Researcher: The target is an Hpt domain-containing protein from Vibrio.

Target sequence: PADMQHHMATVYLETMTEDLEALKAHLHEPKHLLQTVHKIKGGLAQIGLERIHQSALLTEQLGRSDSPLYQTALERLITDLELSVNDVHHWVTQHT

Starting minibinder: MDRKELKKLLAEDIAFFFFYGGIDVSLDEVKEVFDELSDEEIDDLLNAAEEVYEEAKEENGDIPSLSEAIENSEDFQDKLSDFYDKYFKR

Backbone model:
């Protein structure tokens, strides 16, 4: 339903903006971001952003494994999240 | 490098390169394929990865990551393409 979609989009914007800023602020200490990545993964699954959800899953797996690719995966996730926040914000603006 | 560690790191590198190369393959799927490979098949793959890694170490004098060594080896990238075609492309 349209009312539920609008509500979920608004919640996504509020929570994801905070989480995204936390990722960007602490990117120099990526081991401390595993909880944040896990939270973001859950939010992406709830809103149905499947490709970005898979990116967050891979990022979390690499971080738990202490992979040298974790930093790069985090950077790619941040980019995808920024694009998604812009897209959702635009959608919400058009449906207000 | 320990063979279990090499296997773990290689699965992660393959999943990363496939995903960001636009291929819809997860790390869990790569791990499943690794577990289904014959002893000869997994040995061949791990031996190739280790060879590329050891060559990168000798050339640079530094200790590169496995990811860097694999990314810079056209021969290994061809091997990954064959691996994808054989186990995932259907």
């Amino acid at each position: 339903p349209a009312d539920m979609q609008h509500h979920m989009a608004t919640v996504y914007l509020e929570t994801m903006t905070e989480d995204l800023e936390a990722l960007k602020a602490h990117l120099h200490e990526p081991k401390h971001l595993l909880q944040t990545v896990h939270k973001i993964k859950g939010g992406l699954a709830q809103i149905g952003l499947e490709r970005i959800h898979q990116s967050a899953l891979l990022t979390e797996q690499l971080g738990r494994s202490d992979s040298p690719l974790y930093q790069t995966a985090l950077e790619r996730l941040i980019t995808d999240l920024e694009l998604s926040v812009n897209d959702v914000h635009h959608w919400v603006t058009q449906h207000t | 490098m320990d063979r279990k560690e090499l296997k773990k790191l290689l699965a992660e590198d393959i999943a990363f390169f496939f995903f960001y190369g636009g291929i819809d393959v997860s790390l869990d799927e790569v791990k499943e394929v690794f577990d289904e490979l014959s002893d000869e098949e997994i040995d061949d793959l791990l031996n190739a990865a280790e060879e590329v890694y050891e060559e990168a170490k000798e050339e640079n004098g530094d200790i590169p990551s496995l990811s860097e060594a694999i990314e810079n080896s056209e021969d290994f990238q061809d091997k990954l393409s064959d691996f994808y075609d054989k186990y995932f492309k259907r």

Modeller: All structures and binding effects discussed here come from computer prediction, not measurement.

Researcher: The first mutant changes the binder's phenylalanine 19 to glycine and aspartate 28 to asparagine. Phe19, in helix 1, lies against the target's Arg51, Gln54, Ser55 and Leu58, and its backbone hydrogen-bonds to Arg51. Asp28, in helix 2, grazes target Gln61. Does this make a better binder?

Modeller: No, a far worse one in the prediction, with no reliable bound position. Glycine removes the aromatic ring and tends to loosen helices, which probably matters, though the mutations aren't separated. The starting design remains the reference.

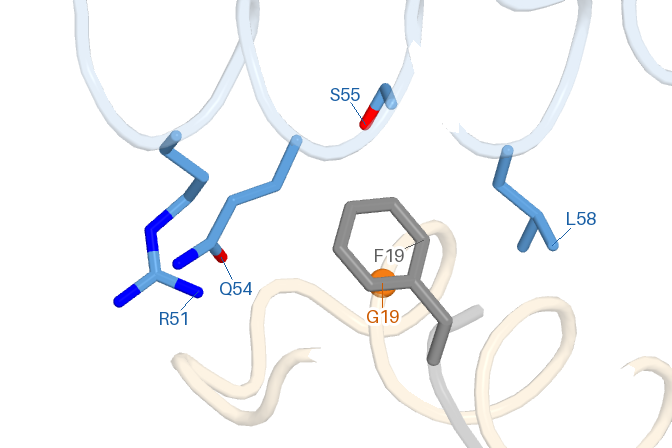
Phenylalanine 19 to glycine by target Arg51, Gln54, Ser55 and Leu58, with the old side chain gray, the new residue orange and the target's residues blue. Here and below, any dashes link polar atoms that lie close in one sampled model; the text counts only contacts that most of the models share.

Researcher: Binder Lys8, in helix 1, hydrogen-bonds to target Ser65, including its backbone, and binder Ser67, in helix 4, rests on target Leu69. Say whether lysine 8 to leucine with serine 67 to valine hurts or helps.

Modeller: It hurts predicted binding. Leu8 only brushes target Ser65, Val67 moves onto target Thr72, and the binder's Ser65 leaves target Pro68. Leucine's side chain cannot hydrogen-bond, which may explain part of the loss.

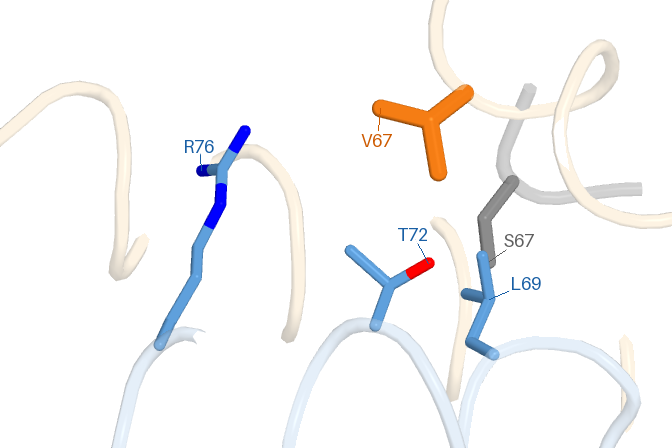
Serine 67 to valine near target Leu69, Thr72 and Arg76, with the old binder laid onto the new pose.

Researcher: In helix 1, binder Glu12 sits against target Leu62 and hydrogen-bonds to target Ser65, while binder Tyr20 hydrogen-bonds to target Ser55 and leans on Arg76. Tell me plainly whether glutamate 12 to aspartate with tyrosine 20 to tryptophan helps or harms.

Modeller: It harms predicted binding greatly, and no trustworthy complex emerges. Aspartate may be too short to reach the target's serine, or tryptophan too bulky for its site.

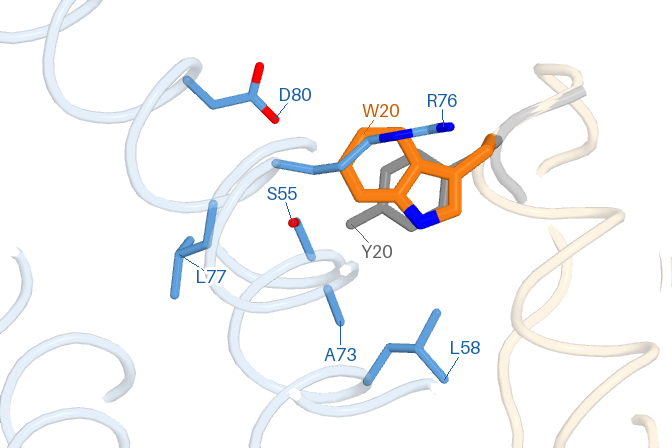
Tyrosine 20 to tryptophan, laid onto the earlier pose, near target Ser55, Leu58, Ala73, Arg76, Leu77 and Asp80.

Researcher: On the same helix, binder Asp13 skims target Leu69, and binder Phe16 covers the target's Leu69, Thr72 and Ala73. How does aspartate 13 to serine with phenylalanine 16 to tyrosine fare against the reference?

Modeller: It is predicted to fare better, and becomes the reference. Both new residues keep the old contacts. Binder Leu9 now meets target Pro68, and binder Glu12 gains a hydrogen bond to target Ser67. Binder Lys8 trades one hydrogen bond to target Ser65 for packing, and binder Ser65 leaves Pro68. Tyrosine preserves the ring and serine removes a charge beside a leucine, so either could help.

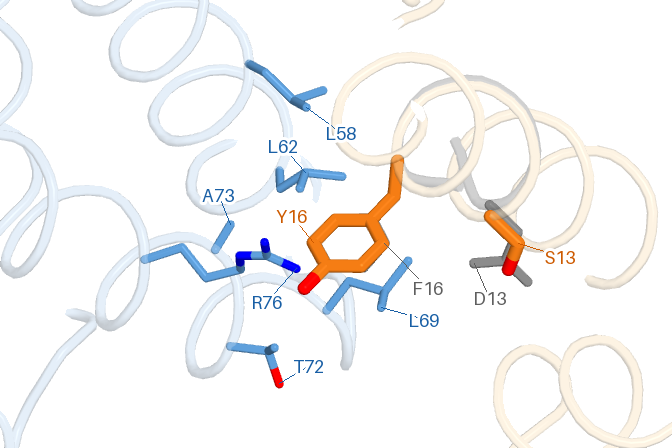
Phenylalanine 16 to tyrosine and aspartate 13 to serine near target Leu62, Leu69, Thr72, Ala73 and Arg76.

Researcher: So binder Glu12 touches target Leu62 and bonds to the target's Ser65 and Ser67. Binder Ala15, nearby, hardly reaches target Leu58. Does glutamate 12 to leucine with alanine 15 to valine bind more tightly?

Modeller: No, predicted binding is much weaker, without a dependable pose. Leucine cannot accept hydrogen bonds from those serines, and branched valine suits helices less than alanine does. Both could contribute.

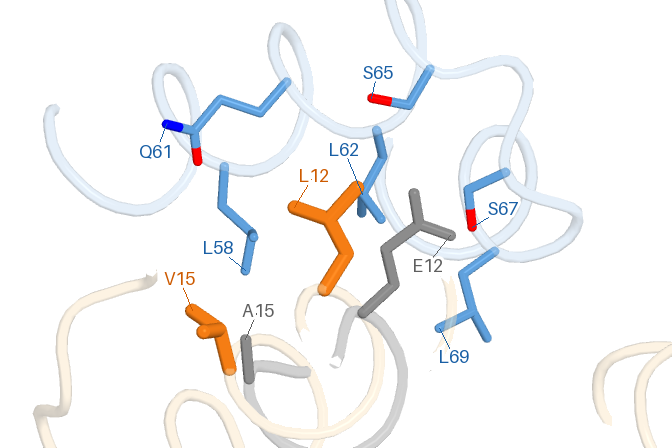
Glutamate 12 to leucine and alanine 15 to valine near target Leu58, Gln61, Leu62, Ser65 and Ser67.

Researcher: What's phenylalanine 19 to serine likely to do by itself? That binder ring spans the target's Arg51, Gln54, Ser55 and Leu58.

Modeller: Likely diminish binding sharply. Ser19 just grazes target Ser55 and Leu58, and the bond to Arg51 goes. Further away, binder Lys8 releases target Ser65 and binder Tyr16 releases Leu69. The ring seems to seat the whole helix.

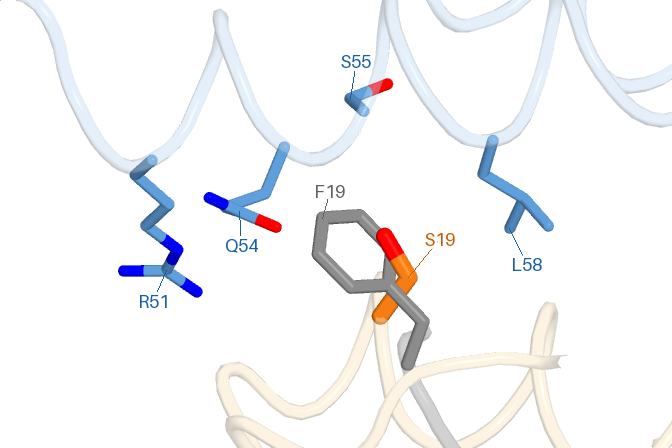
Phenylalanine 19 to serine beside target Arg51, Gln54, Ser55 and Leu58.

Researcher: Binder Lys8 and Glu12 both bond to target Ser65, with Glu12 also reaching the target's Leu62 and Ser67. Does lysine 8 to asparagine with glutamate 12 to serine improve the binder?

Modeller: No, it is predicted to be far worse, and its placement is uncertain. Both replacements are polar but shorter, which suggests that reach matters at one or both positions.

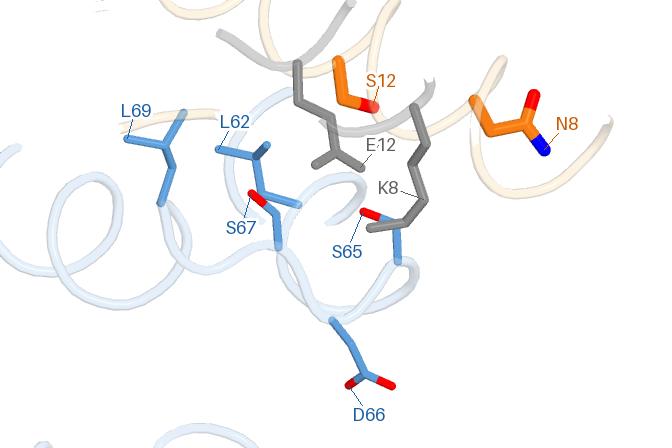
Glutamate 12 to serine and lysine 8 to asparagine near target Leu62, Ser65, Asp66, Ser67 and Leu69.

Researcher: Say whether tyrosine 20 to serine hurts or helps. The binder's tyrosine bonds to target Ser55 and rests on Arg76.

Modeller: Neither, in the prediction, so the reference stays. Ser20 has only glancing contact with target Arg51 and Arg76. The binder's Tyr16 and Ser67 lose target Leu69, but binder Phe19 picks up Arg76, perhaps compensating. Tyr20's hydrogen bond appears dispensable.

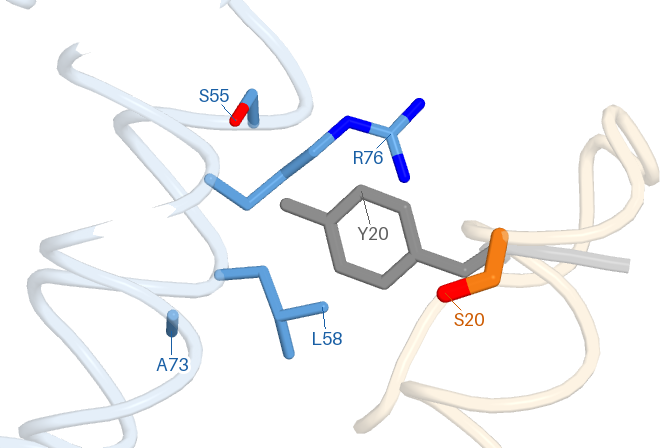
Tyrosine 20 to serine near target Ser55, Leu58, Ala73 and Arg76.

Researcher: Binder Leu9, in helix 1, rests on target Pro68, and binder Ala15 grazes Leu58. Does leucine 9 to phenylalanine with alanine 15 to tryptophan help or harm?

Modeller: It harms modelled binding badly. Phe9 touches target Pro68 and Leu69, Trp15 touches Leu58 and Gln61, and binder Leu66 also reaches Leu69. However, the binder's Leu27 and Asp28 lose target Gln61, and its Ser67 loses Leu69. The added bulk may push neighbouring helices away from the target.

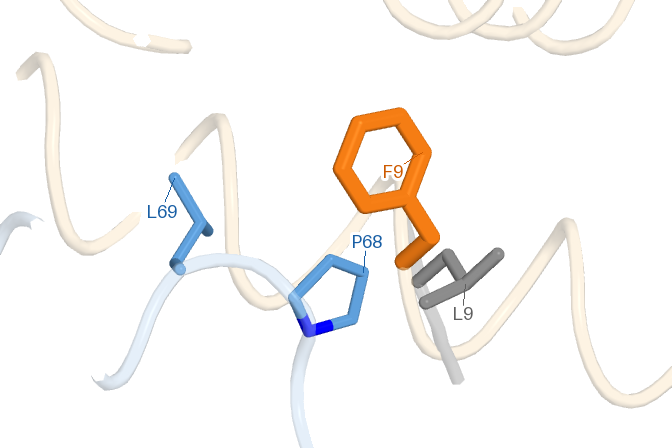
Leucine 9 to phenylalanine beside target Pro68 and Leu69.

Researcher: Binder Ile23, in the loop after helix 1, has no lasting target contact. How does isoleucine 23 to lysine compare?

Modeller: It fares better in the prediction and is carried into the reference. Lys23 has no stable contact in this mutant either, so the contacts don't explain the gain.

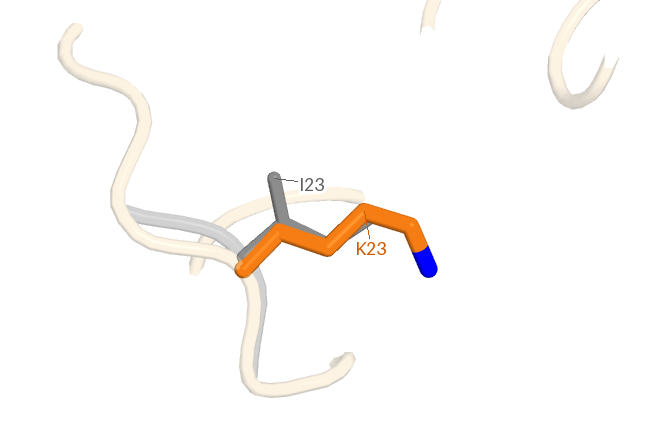
Isoleucine 23 to lysine, with no target residue close enough to draw.

Researcher: The binder's Glu58, in helix 3, and Pro64, in a loop, make no consistent target contact. Does glutamate 58 to aspartate with proline 64 to glutamine tighten binding?

Modeller: No, predicted binding is essentially unchanged, and neither is kept. The new residues also stay off the target. Binder Ser65 regains target Pro68, with no evident benefit.

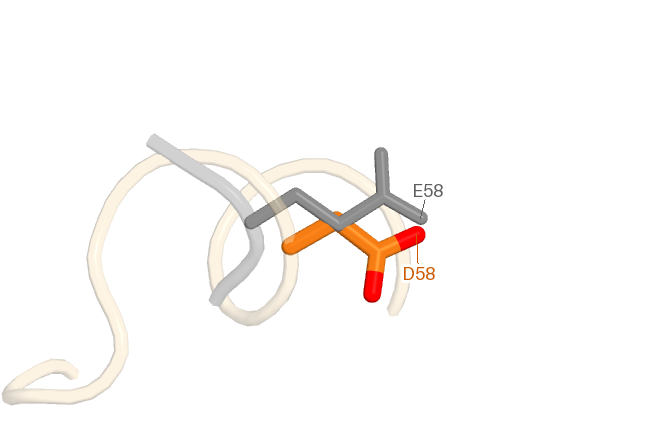
Glutamate 58 to aspartate, with no target residue near enough to show.

Researcher: What's leucine 9 to valine with glycine 61 to glutamate likely to do? Binder Leu9 touches target Pro68, while binder Gly61 is a loop residue without regular target contact.

Modeller: Likely diminish binding. Val9 loses Pro68, and Glu61 gains nothing. Valine may be too short, though replacing a flexible glycine could also strain the loop.

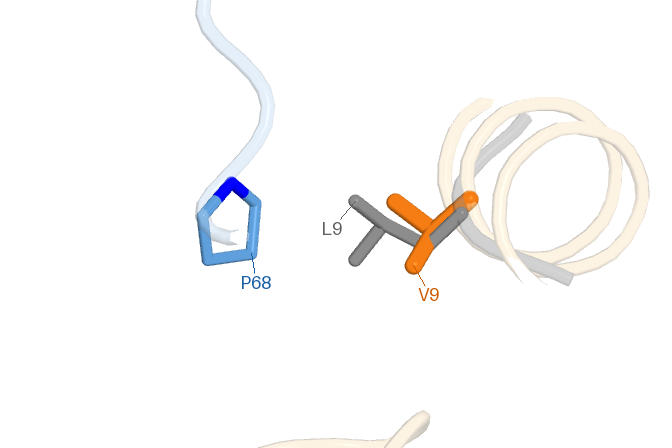
Leucine 9 to valine beside target Pro68.

Researcher: Binder Ile63, in that same loop, doesn't engage the target. Does isoleucine 63 to glycine make a better binder?

Modeller: No, it's computed to be no different, so isoleucine stays. Gly63 doesn't engage it either, and this side chain seems unimportant for binding.

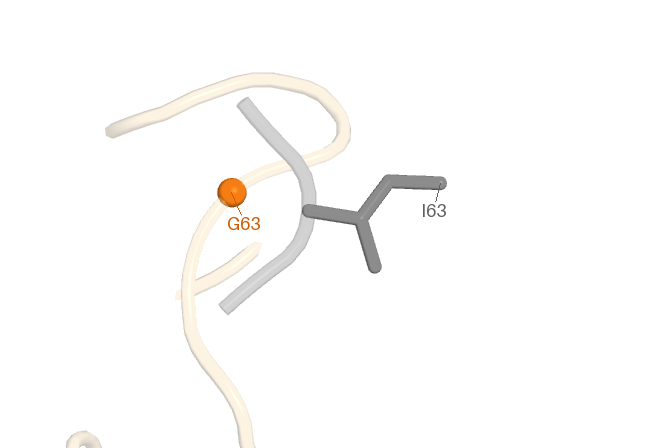
Isoleucine 63 to glycine, with no target residue in drawing range.

Researcher: In the reference, binder Phe19 still packs against the target's Arg51, Gln54, Ser55 and Leu58. Say whether phenylalanine 19 to glutamate hurts or helps.

Modeller: It hurts predicted binding severely. Glu19 forms a salt bridge and a backbone hydrogen bond with target Arg51, bonds to Ser55, and touches Gln54, Ser55 and Leu58, while binder Tyr20 loses its bond to Ser55. Charged groups pay to shed water, and the new bonds apparently cannot replace a broad hydrophobic face. Serine's lack of that face fits the same explanation.

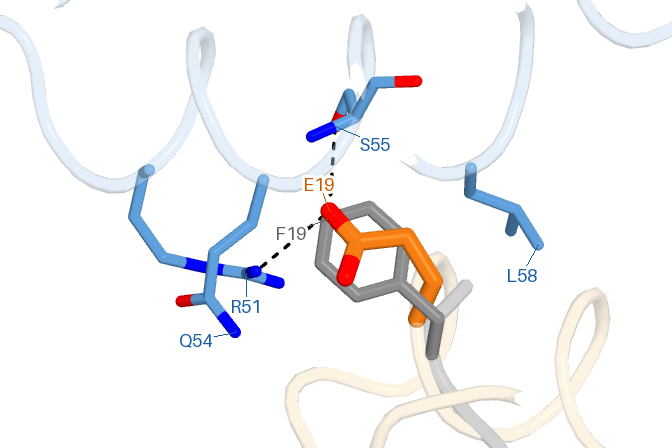
Phenylalanine 19 to glutamate among target Arg51, Gln54, Ser55 and Leu58.

Researcher: Binder Pro64 has no settled target contact from its loop. Tell me plainly whether proline 64 to glutamine alone helps or harms.

Modeller: Neither, really, by prediction, and it isn't adopted. Gln64 finds no partner on the target, and proline's rigidity seems unnecessary here.

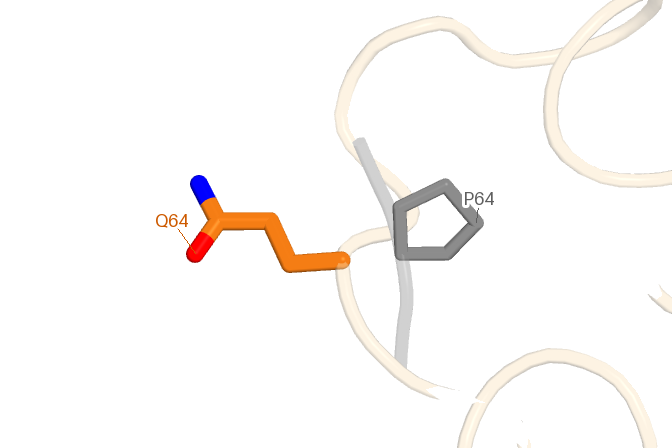
Proline 64 to glutamine, with no target residue close enough to appear.

Researcher: Binder Ser26, in the loop before helix 2, has no persistent target contact. How does serine 26 to threonine fare?

Modeller: About equally in the model, so serine remains. Threonine keeps the hydroxyl, and its extra methyl makes no lasting contact with the target.

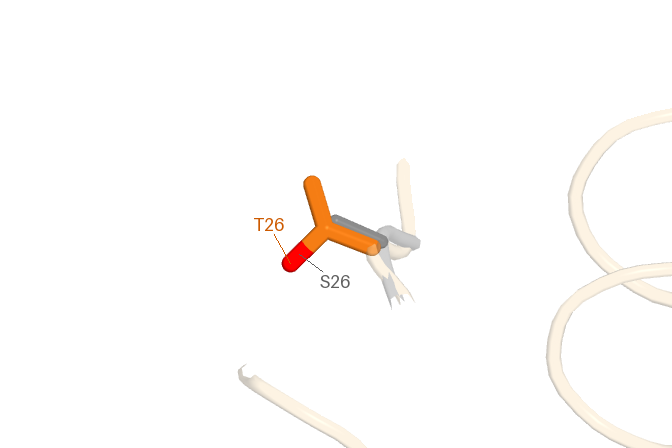
Serine 26 to threonine, with no target residue near enough to draw.

Researcher: Binder Tyr20 contacts target Ser55 and Arg76, and binder Leu27, in helix 2, lies against target Gln61. Does tyrosine 20 to aspartate with leucine 27 to glutamine bind more tightly?

Modeller: No, it is expected to bind far more weakly, with no convincing pose. Since serine is tolerated at 20, losing the ring is an unlikely explanation by itself. The new charge, the loss of Leu27's packing, or both may be responsible.

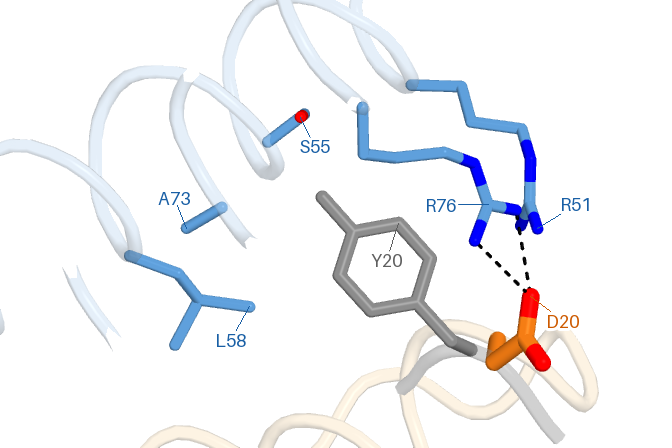
Tyrosine 20 to aspartate near target Arg51, Ser55, Leu58, Ala73 and Arg76.

Researcher: Binder Glu5, early in helix 1, has no stable target contact. What's glutamate 5 to tyrosine likely to do to binding?

Modeller: Likely nothing, and the reference stands. Tyr5 skims target Pro68, probably too lightly to matter.

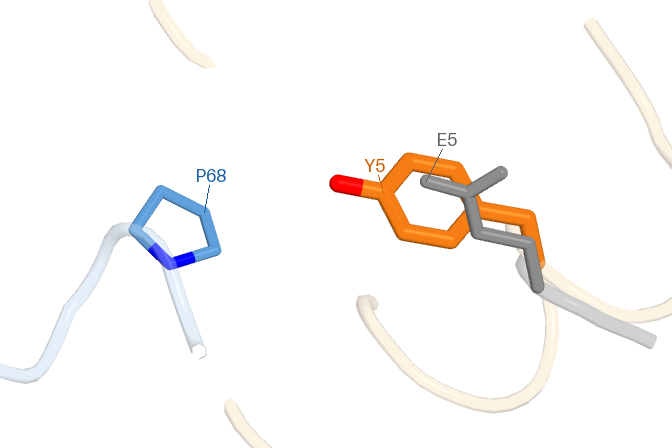
Glutamate 5 to tyrosine near target Pro68.

Researcher: Binder Phe88, in helix 5, makes no consistent contact with the target. Does phenylalanine 88 to leucine make a better binder?

Modeller: Yes, it is predicted to, and this mutant becomes the reference. Leu88 stays off the target too. A change in the binder's own packing is possible, but the contacts give no explanation.

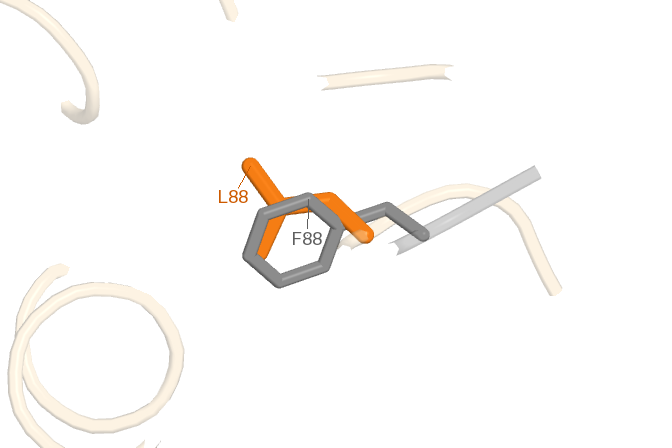
Phenylalanine 88 to leucine, with no target residue close enough to show.

Researcher: Which design is best overall?

Modeller: That one, carrying aspartate 13 to serine, phenylalanine 16 to tyrosine, isoleucine 23 to lysine and phenylalanine 88 to leucine. It is predicted to bind far better than the start, with a confidently modelled interface. In this complex, binder Tyr16 also packs against and hydrogen-bonds to target Arg76, and binder Lys23's backbone bonds to target Arg51.

Final sequence: MDRKELKKLLAESIAYFFFYGGKDVSLDEVKEVFDELSDEEIDDLLNAAEEVYEEAKEENGDIPSLSEAIENSEDFQDKLSDFYDKYLKR

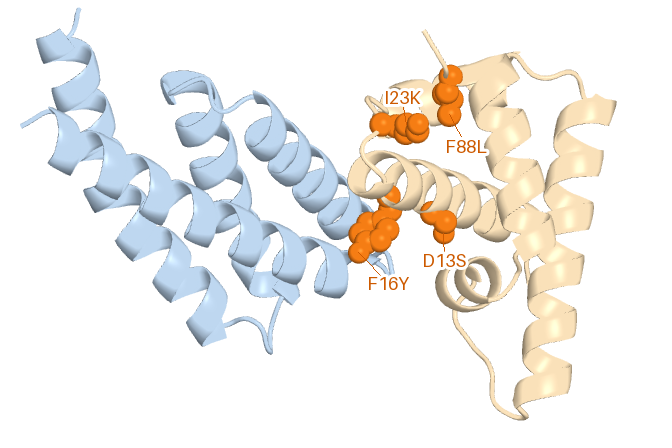
The final complex, target pale blue and binder pale orange, with side chains that differ from the start as orange spheres.

Researcher: What does this target want from a binder?

Modeller: The predictions favor an interface carried by the binder's helix 1. The clearest preference is phenylalanine at 19, covering the target's Arg51, Gln54, Ser55 and Leu58. They also favor an aromatic at 16 over target Leu69, Thr72 and Ala73, with tyrosine reaching Arg76.

On evidence from paired mutations, they favor long polar side chains, lysine at 8 and glutamate at 12, facing the target's Ser65 and Ser67 region. The same caveat applies to leucine at 9 against target Pro68, a small residue at 15, and leucine at 27 against target Gln61. Binder position 20 accepts tyrosine or serine, while lysine at 23 and leucine at 88 are favored for unclear reasons.

The predictions argue against small or charged replacements at 19, even one offering a salt bridge, against shortening 8 and 12 together, and against crowding 9 and 15 with large rings.